# Editing a nanobody against a DUF6876 domain-containing protein

The surface that this nanobody covered on its target, a DUF6876 domain-containing protein, took in a helical face and a nearby loop, with aromatic, aliphatic and charged side chains side by side. Every structure and binding outcome described here came from computation, and nothing was measured.

Target sequence: MEEFRLNSTYEFNQFAGGSESVYKYTFGIRITEGIKYLADTYECYWLLDLICIHSREIKYTQEFQVWILKRVKGNHFKLSVEDGNKNVIKEIDIRFSDFKADLVHVWLENEVIHLPNEH

Starting nanobody: EVQLVESGGGLVQAGGSLRLFCAASGFTFDEYNMAWLRQAPGKRREWVAYILLGGRKHYADSVRDRFTISRDNAKNTVSLQMNSLKPEDTAIYFCAAFSAVDPPRNLREEDFDHWGQGTQVTVSS

Predicted structure:
């Protein structure tokens, strides 16, 4: 059984090479075209909200953040943040989500949330 | 101690307006999504409007374009402006909070973490 890894699908390859526009979001954070597409298509603005809220505490010591949403079992997910060296900084239990994929990575740097392939 | 305290309810004639307020304390307000629900006599409690952390607003079809939900994170308040009130809007209105989960399109009572005691709105014909 192959895990549904959202970042490597064809539909997200279109954002490779960066974003031409950034959109104002909330909490002083902006999002790229790829992130807007992700949130609109997969109905996951709740994920962006969680990232914005919880990044505030670690932003002081961690300017580059790798946010990972991973299915644990059924509708239960874990949202974690790592530094650029795969060290886990924080984990948040997501009690329930209908998110379709098993795994997605987004990055937060310079107060912008973007896809890994948009860097 | 977590508290949600509603105010602004009362008696109003059909076509009139009311503004409800909810004051929150005892939790980190800006980490919660906020909602208004109502319970009409003999009916199940149902959500009316909710406002997410990022400010996105959602309304039940029965109140769309008549009600406006707002939040003020600096004051720890949420409000519901109710215009063009109808007798069927008569209910006890509750303020509620739900934590950062993927909100289902049809929120259920078990999805809410904190509840107010409610304020009565009565719309006379």
């Amino acid at each position: 059984m192959e895990e549904f890894r959202l970042n490597s699908t064809y539909e997200f390859n279109q954002f490779a090479g960066g974003s031409e526009s950034v959109y104002k979001y909330t909490f002083g954070i902006r999002i790229t075209e790829g992130i807007k597409y992700l949130a609109d298509t997969y109905e996951c603005y709740w994920l962006l909200d969680l990232i914005c809220i919880h990044s505030r505490e670690i932003k002081y010591t961690q300017e580059f953040q790798v946010w990972i949403l991973k299915r644990v079992k059924g509708n239960h997910f874990k949202l974690s943040v790592e530094d650029g060296n795969k060290n886990v900084i924080k984990e948040i239990d997501i009690r329930f989500s209908d998110f379709k994929a098993d795994l997605v990575h987004v990055w937060l740097e310079n107060e912008v949330i973007h896809l890994p392939n948009e860097h | 101690e977590v508290q949600l305290v509603e105010s602004g309810g009362g008696l109003v004639q059909a076509g009139g307006s009311l503004r409800l307020f909810c004051a929150a304390s005892g939790f980190t307000f800006d980490e919660y999504n906020m909602a208004w629900l109502r319970q009409a006599p003999g009916k199940r409690r149902e959500w009316v409007a909710y406002i997410l952390l990022g400010g996105r607003k959602h309304y039940a079809d029965s109140v769309r374009d008549r009600f406006t939900i707002s939040r003020d994170n600096a004051k720890n308040t949420v409000s519901l402006q109710m215009n063009s009130l109808k007798p069927e809007d008569t209910a006890i209105y509750f303020c509620a909070a739900f934590s950062a989960v993927d909100p289902p399109r049809n929120l259920r009572e078990e999805d809410f973490d904190h509840w107010g005691q409610g304020t009565q709105v009565t719309v006379s014909s």

Residues are numbered sequentially along each chain, not by an antibody scheme. At the start, D30 in the binder's CDR1 formed a salt bridge with target R56. Binder E31, L53, R56 and A100 lay against target I53, D49, Y45 and L50, respectively. In CDR3, S99 and D113 engaged target R95, while D102 hydrogen-bonded to target W46, S97 and the backbone of D98.

## D102I/P103R/R105W/D113S

Adding D102I/P103R/R105W/D113S to CDR3 was expected to make binding weaker than in the starting design. The mutant could not be placed reliably on the target. Isoleucine cannot make the hydrogen bonds of binder D102, and serine lacks the charge that paired binder D113 with target R95, so either loss may have contributed. The starting design remained the running best.

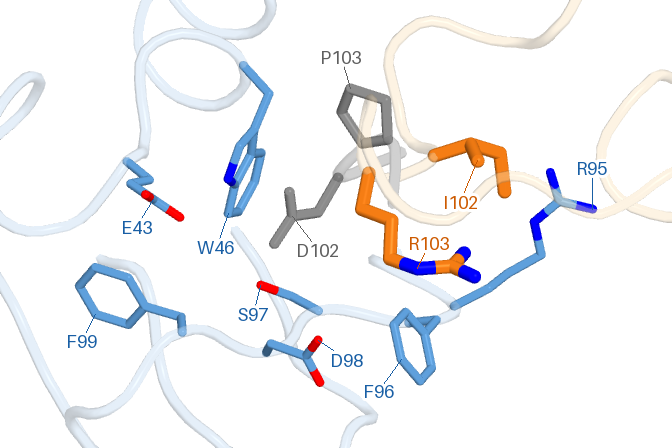
D102I and P103R are laid onto the earlier pose near target W46, S97 and D98, with old side chains gray, new ones orange and target residues blue. In every panel, a dashed line is a polar contact in that particular model; some don't hold up in repeat predictions, and the text doesn't count them.

## R56Y/A100P/D102V/P103T

For R56Y/A100P/D102V/P103T, predicted binding was far higher, and this mutant became the running best. The pose shifted, although binder Y56 in CDR2 and P100 in CDR3 still met target Y45 and L50. Binder V102 gave up the aspartate's hydrogen bonds and rested on target R95. Where proline had made no steady contact, binder T103 touched target W46, hydrogen-bonded to S97 and paired backbone to backbone with F96.

Binder L52 also gained target Y45 and W46, and binder L53 gained target I53, while the CDR1 contacts of D30 and E31 were lost. Threonine offers a hydroxyl and a backbone NH that proline lacks, which may suit the target loop, but no edit could be credited alone.

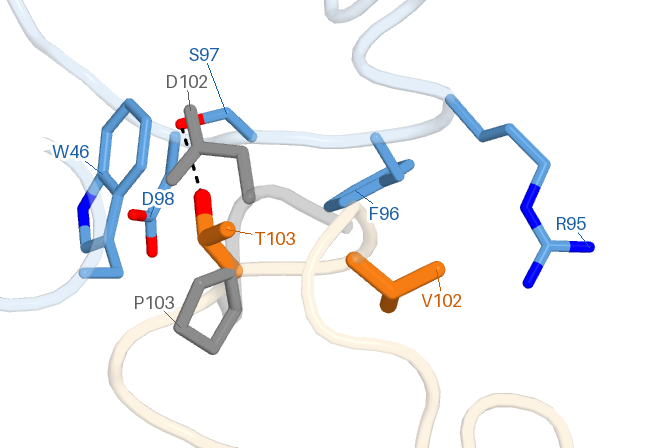
D102V and P103T appear near target W46, R95, F96 and S97, with the old binder laid onto the new pose.

## L53I/Y56K/V101F/V102E

Introducing L53I/Y56K/V101F/V102E sharply lowered predicted affinity, and no trustworthy pose emerged. In the running best, binder V101 lay against target I94 and R95 and made backbone hydrogen bonds with R95 and F96. Disturbing that pairing or removing the ring beside target Y45 could have hurt, but the effects were inseparable.

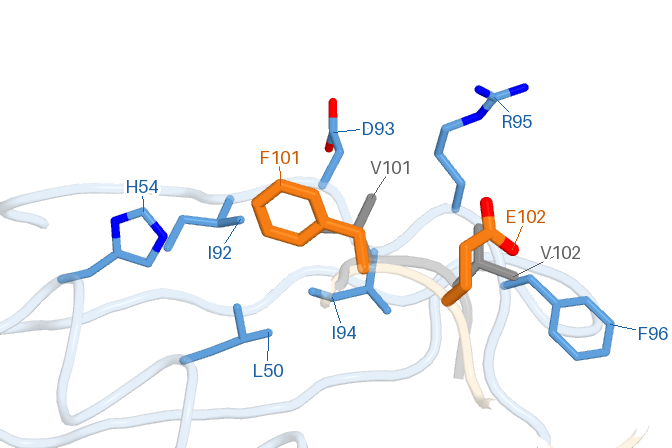
V101F and V102E are shown with target L50, I94, R95 and F96.

## L52Q/Y56D/T103S/R105K

The next mutant carried L52Q/Y56D/T103S/R105K. Modelled binding was greatly diminished, and its position on the target was uncertain. The CDR2 edits put polar groups where leucine and tyrosine had covered the aromatic patch of target Y45 and W46, plausibly a poor exchange. The milder CDR3 edits removed a methyl group near target W46 and replaced the arginine that had formed a salt bridge with target E43.

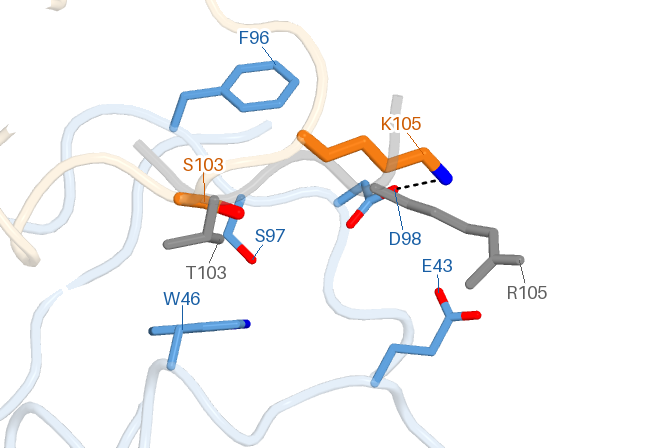
T103S and R105K are shown with target E43, W46, S97 and D98.

## T103W

Adding T103W alone was predicted to make binding much weaker. The tryptophan kept contact with target W46 and the backbone bond to F96, and added hydrogen bonds to the backbones of target E43 and D98. However, the bond to target S97 disappeared, and binder R108 left target F96. A small hydroxyl-bearing residue may fit this spot better than a bulky ring.

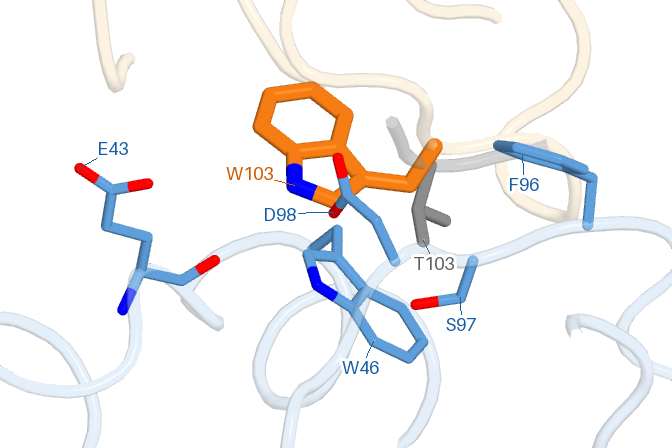
T103W is drawn among target E43, W46, F96, S97 and D98.

## P104D

For P104D in CDR3, computed binding was lower. Aspartate touched target F96 as proline had, and gains elsewhere included a salt bridge from binder E31 to target R56. Binder V101, though, lost its packing against target I94 and R95 and its backbone bond to R95. Proline's rigid, nonpolar ring may have both steadied CDR3 and suited an aromatic neighbour better than a carboxylate did.

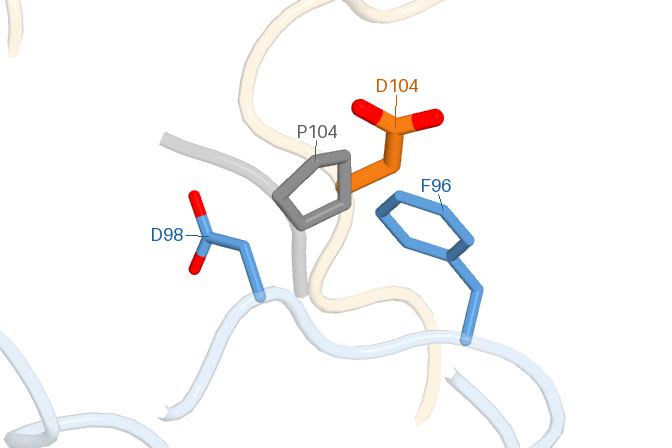
P104D is shown beside target F96 and D98.

## V102F

Introducing V102F greatly reduced the binder's predicted affinity. Phenylalanine reached target F96 as well as R95, and binder R105 gained a salt bridge with target D98. Meanwhile, binder V101 lost target I94 and its backbone bond to F96, and binder P104 also came away from F96. The ring seemed to have made room for itself at its neighbours' expense.

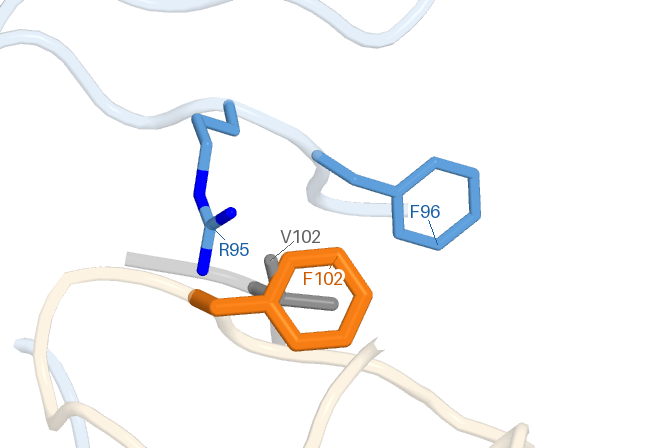
V102F is shown beside target R95 and F96.

## L53N/Y56F/S99R/V102W

L53N/Y56F/S99R/V102W was examined next. Predicted binding was severely diminished, with no dependable pose to explain why. Binder L53 had covered target D49 and I53, and Y56 had covered target Y45. Arginine replaced a serine that hydrogen-bonded to target R95, possibly bringing like charges together, while tryptophan at binder position 102 may have crowded the loop as phenylalanine appeared to.

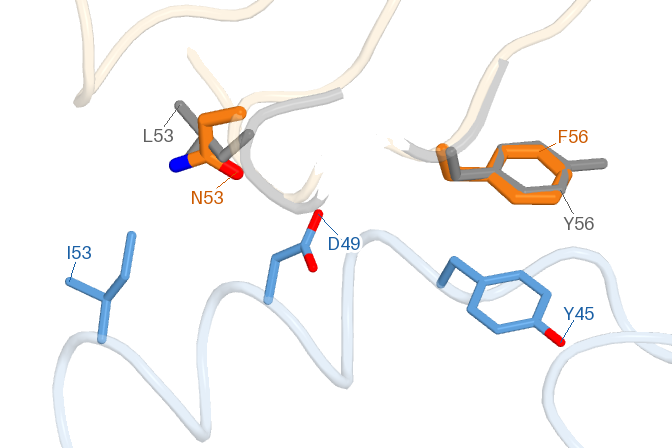
Y56F and L53N are laid onto the earlier pose near target Y45, D49 and I53.

## R108P

Adding R108P to CDR3 was expected to make binding far weaker. Proline still touched target F96, as arginine had. Further along the loop, binder V101 lost target I94 and its backbone bond to F96, and binder T103 touched target S97 without hydrogen-bonding to it. Proline's restricted backbone may have bent CDR3 away from the geometry those bonds needed.

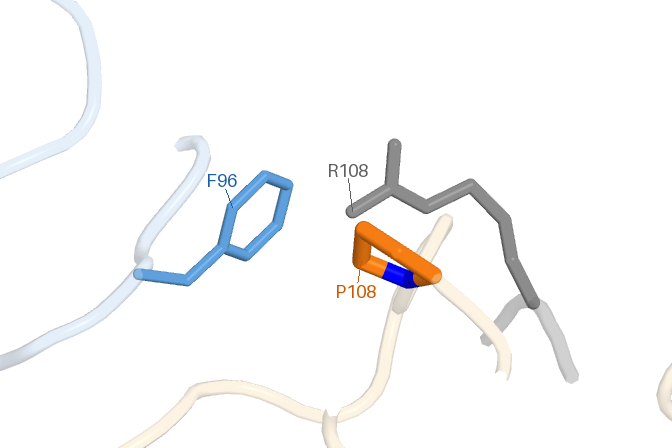
R108P is drawn next to target F96.

## V101Y

For V101Y, modelled binding was higher, and the edit was carried into the running best. Valine had lain along target I94 and R95. In a shifted pose, tyrosine lay against target L50 and I92 and hydrogen-bonded to H54. A ring tipped with a hydroxyl plausibly suited this hydrophobic patch with a histidine at its edge.

Binder D30 gained target F27, binder E31 formed a salt bridge with target R56, and binder P100 reached target I53. Together these changes apparently outweighed the loss of binder V102's contact with target R95 and of T103's backbone pairing with target F96 and hydrogen bond to S97.

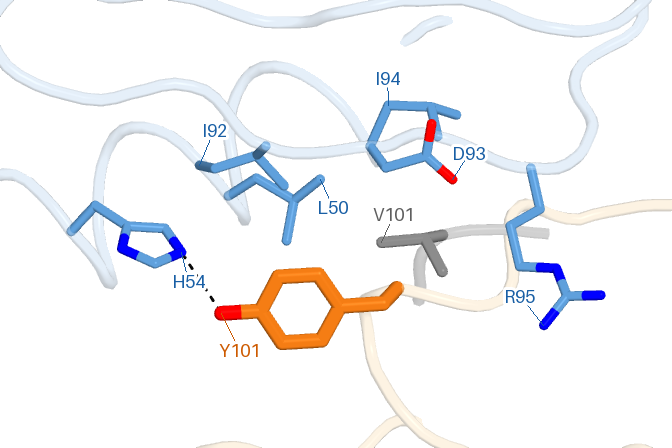
V101Y is shown among target L50, H54, I92, I94 and R95.

## L52R/P100E/Y101W/P104L

Introducing L52R/P100E/Y101W/P104L lowered predicted affinity relative to the new running best. Binder R52 kept target W46 but exchanged Y45 for a salt bridge with D49. Binder W101 spread over target L50, H54, I92 and I94, while the hydrogen bond to H54 passed to binder E100. Binder L104 met target F96, where proline had met W46. Burying new charges and removing both prolines may have cost more than the new contacts returned, though no edit was isolated.

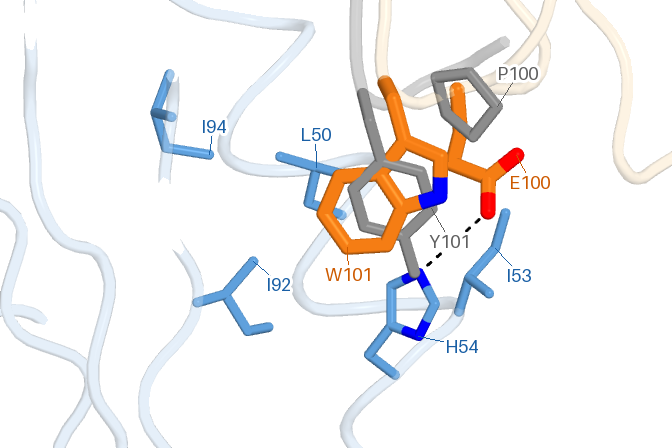
Y101W and P100E are shown with target L50, I53, H54, I92 and I94.

## N33Q/L52I/L53Y/R105K

This mutant combined N33Q/L52I/L53Y/R105K across the three CDRs. Computed binding fell steeply, and the complex could not be modelled with confidence. Binder L52 had fitted against target Y45 and W46, and binder L53 against target F27, D49 and I53. Changing their shapes may have spoiled that fit, but the edits at binder N33, near target D49, and R105, on target F96, could also have mattered.

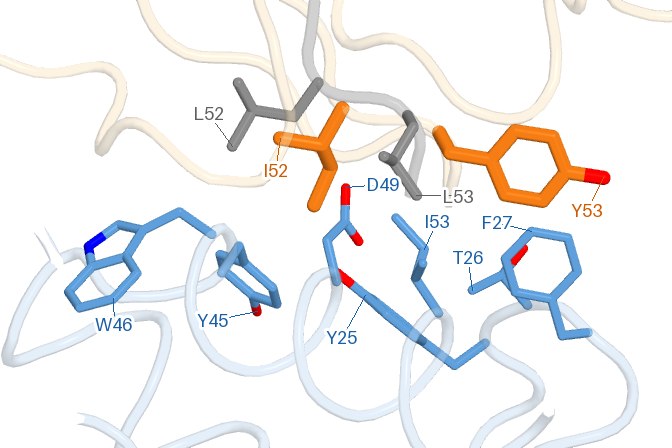
L53Y and L52I are drawn with target F27, Y45, W46, D49 and I53.

## R108K

Adding R108K was predicted to leave binding about the same, and the running best was kept. In the pose adopted after V101Y, neither arginine nor lysine at this CDR3 position touched the target consistently, which probably explained why a charge-preserving swap mattered so little.

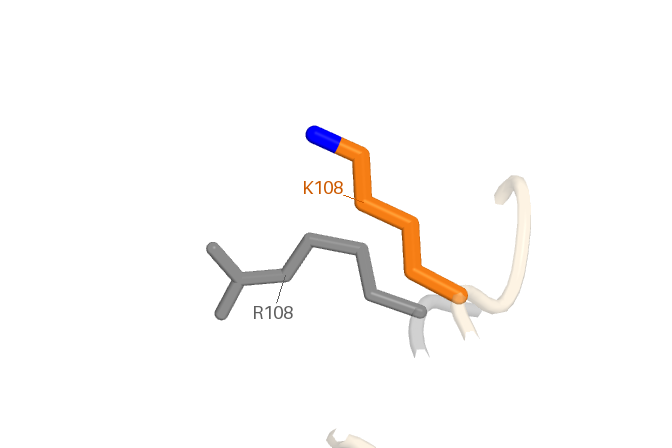
R108K is shown with no target residue close enough to be drawn.

## N33R

For N33R in CDR1, predicted binding was far lower. Asparagine had only grazed target D49, whereas arginine formed a salt bridge with it, leaned on target W46 and hydrogen-bonded to that residue's backbone. In exchange, binder L52 lost target W46, binder G54 lost its backbone hydrogen bond to target D49, and binder R105 lost target F96. The long side chain probably competed for partners that CDR2 already held.

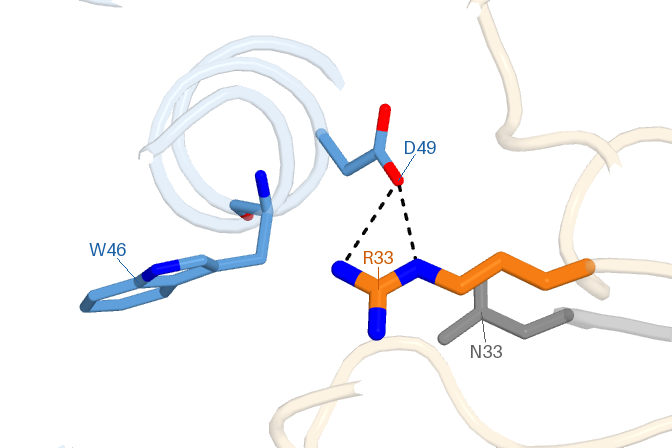
N33R is shown beside target W46 and D49.

## D30W

Introducing D30W into CDR1 greatly lowered modelled affinity. Tryptophan rested on target F27 just as aspartate had, so the contacts did not explain the drop.

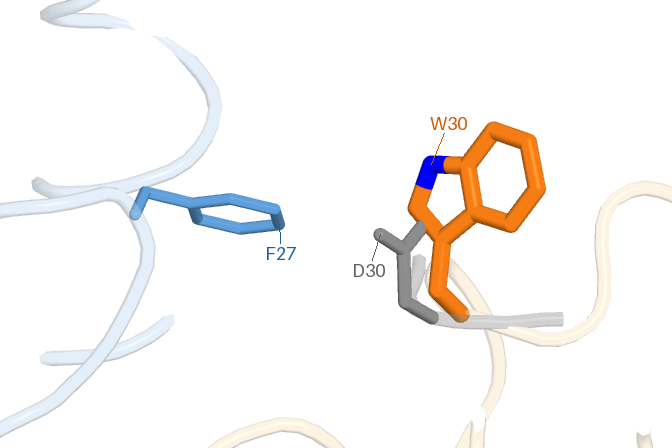
D30W is drawn next to target F27.

## The resulting design and what the target favored

The best design overall carried R56Y/A100P/V101Y/D102V/P103T. It was predicted to bind far better than the start, with a confidently modelled interface.

Final sequence: EVQLVESGGGLVQAGGSLRLFCAASGFTFDEYNMAWLRQAPGKRREWVAYILLGGYKHYADSVRDRFTISRDNAKNTVSLQMNSLKPEDTAIYFCAAFSPYVTPRNLREEDFDHWGQGTQVTVSS

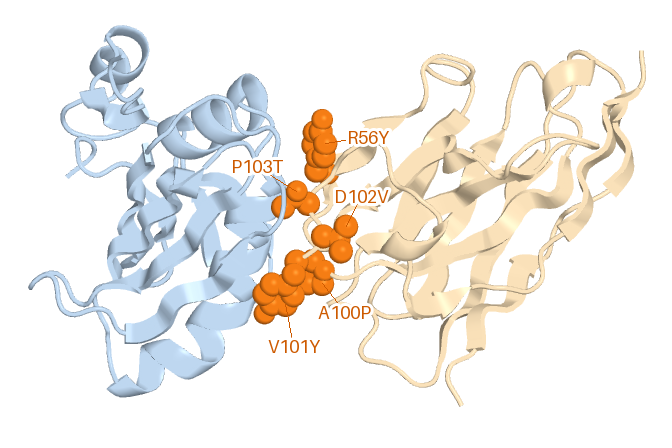
The whole final complex is shown with the target pale blue, the binder pale orange and the side chains that differ from the start as orange spheres.

The predictions favored hydrophobic cover over the target's helical face. CDR2 supplied L52 on target Y45 and W46, L53 on target F27, D49 and I53, and Y56 on target Y45, while the backbone of binder G54 hydrogen-bonded to target D49. These side chains were only edited in groups, so their individual importance remained uncertain. In CDR1, acidic D30 and E31 met target F27 and R56.

In CDR3, the clearest preference was for tyrosine over valine at position 101, placing a ring against target L50 and I92 with a hydrogen bond to H54. Compact residues were favored around it: P100 on target L50 and I53, valine at 102, T103 on target W46 and S97 with a hydrogen bond to the F96 backbone, and P104 on target W46. Binder R105 covered target F96.

The predictions argued against large aromatics at binder positions 30, 102 and 103, arginine at 33, aspartate at 104 and proline at 108, although those CDR3 edits were tested only before V101Y shifted the pose. Several mutants gained salt bridges and still had weaker predicted binding, so a new contact was best judged alongside the packing and backbone hydrogen bonds it displaced.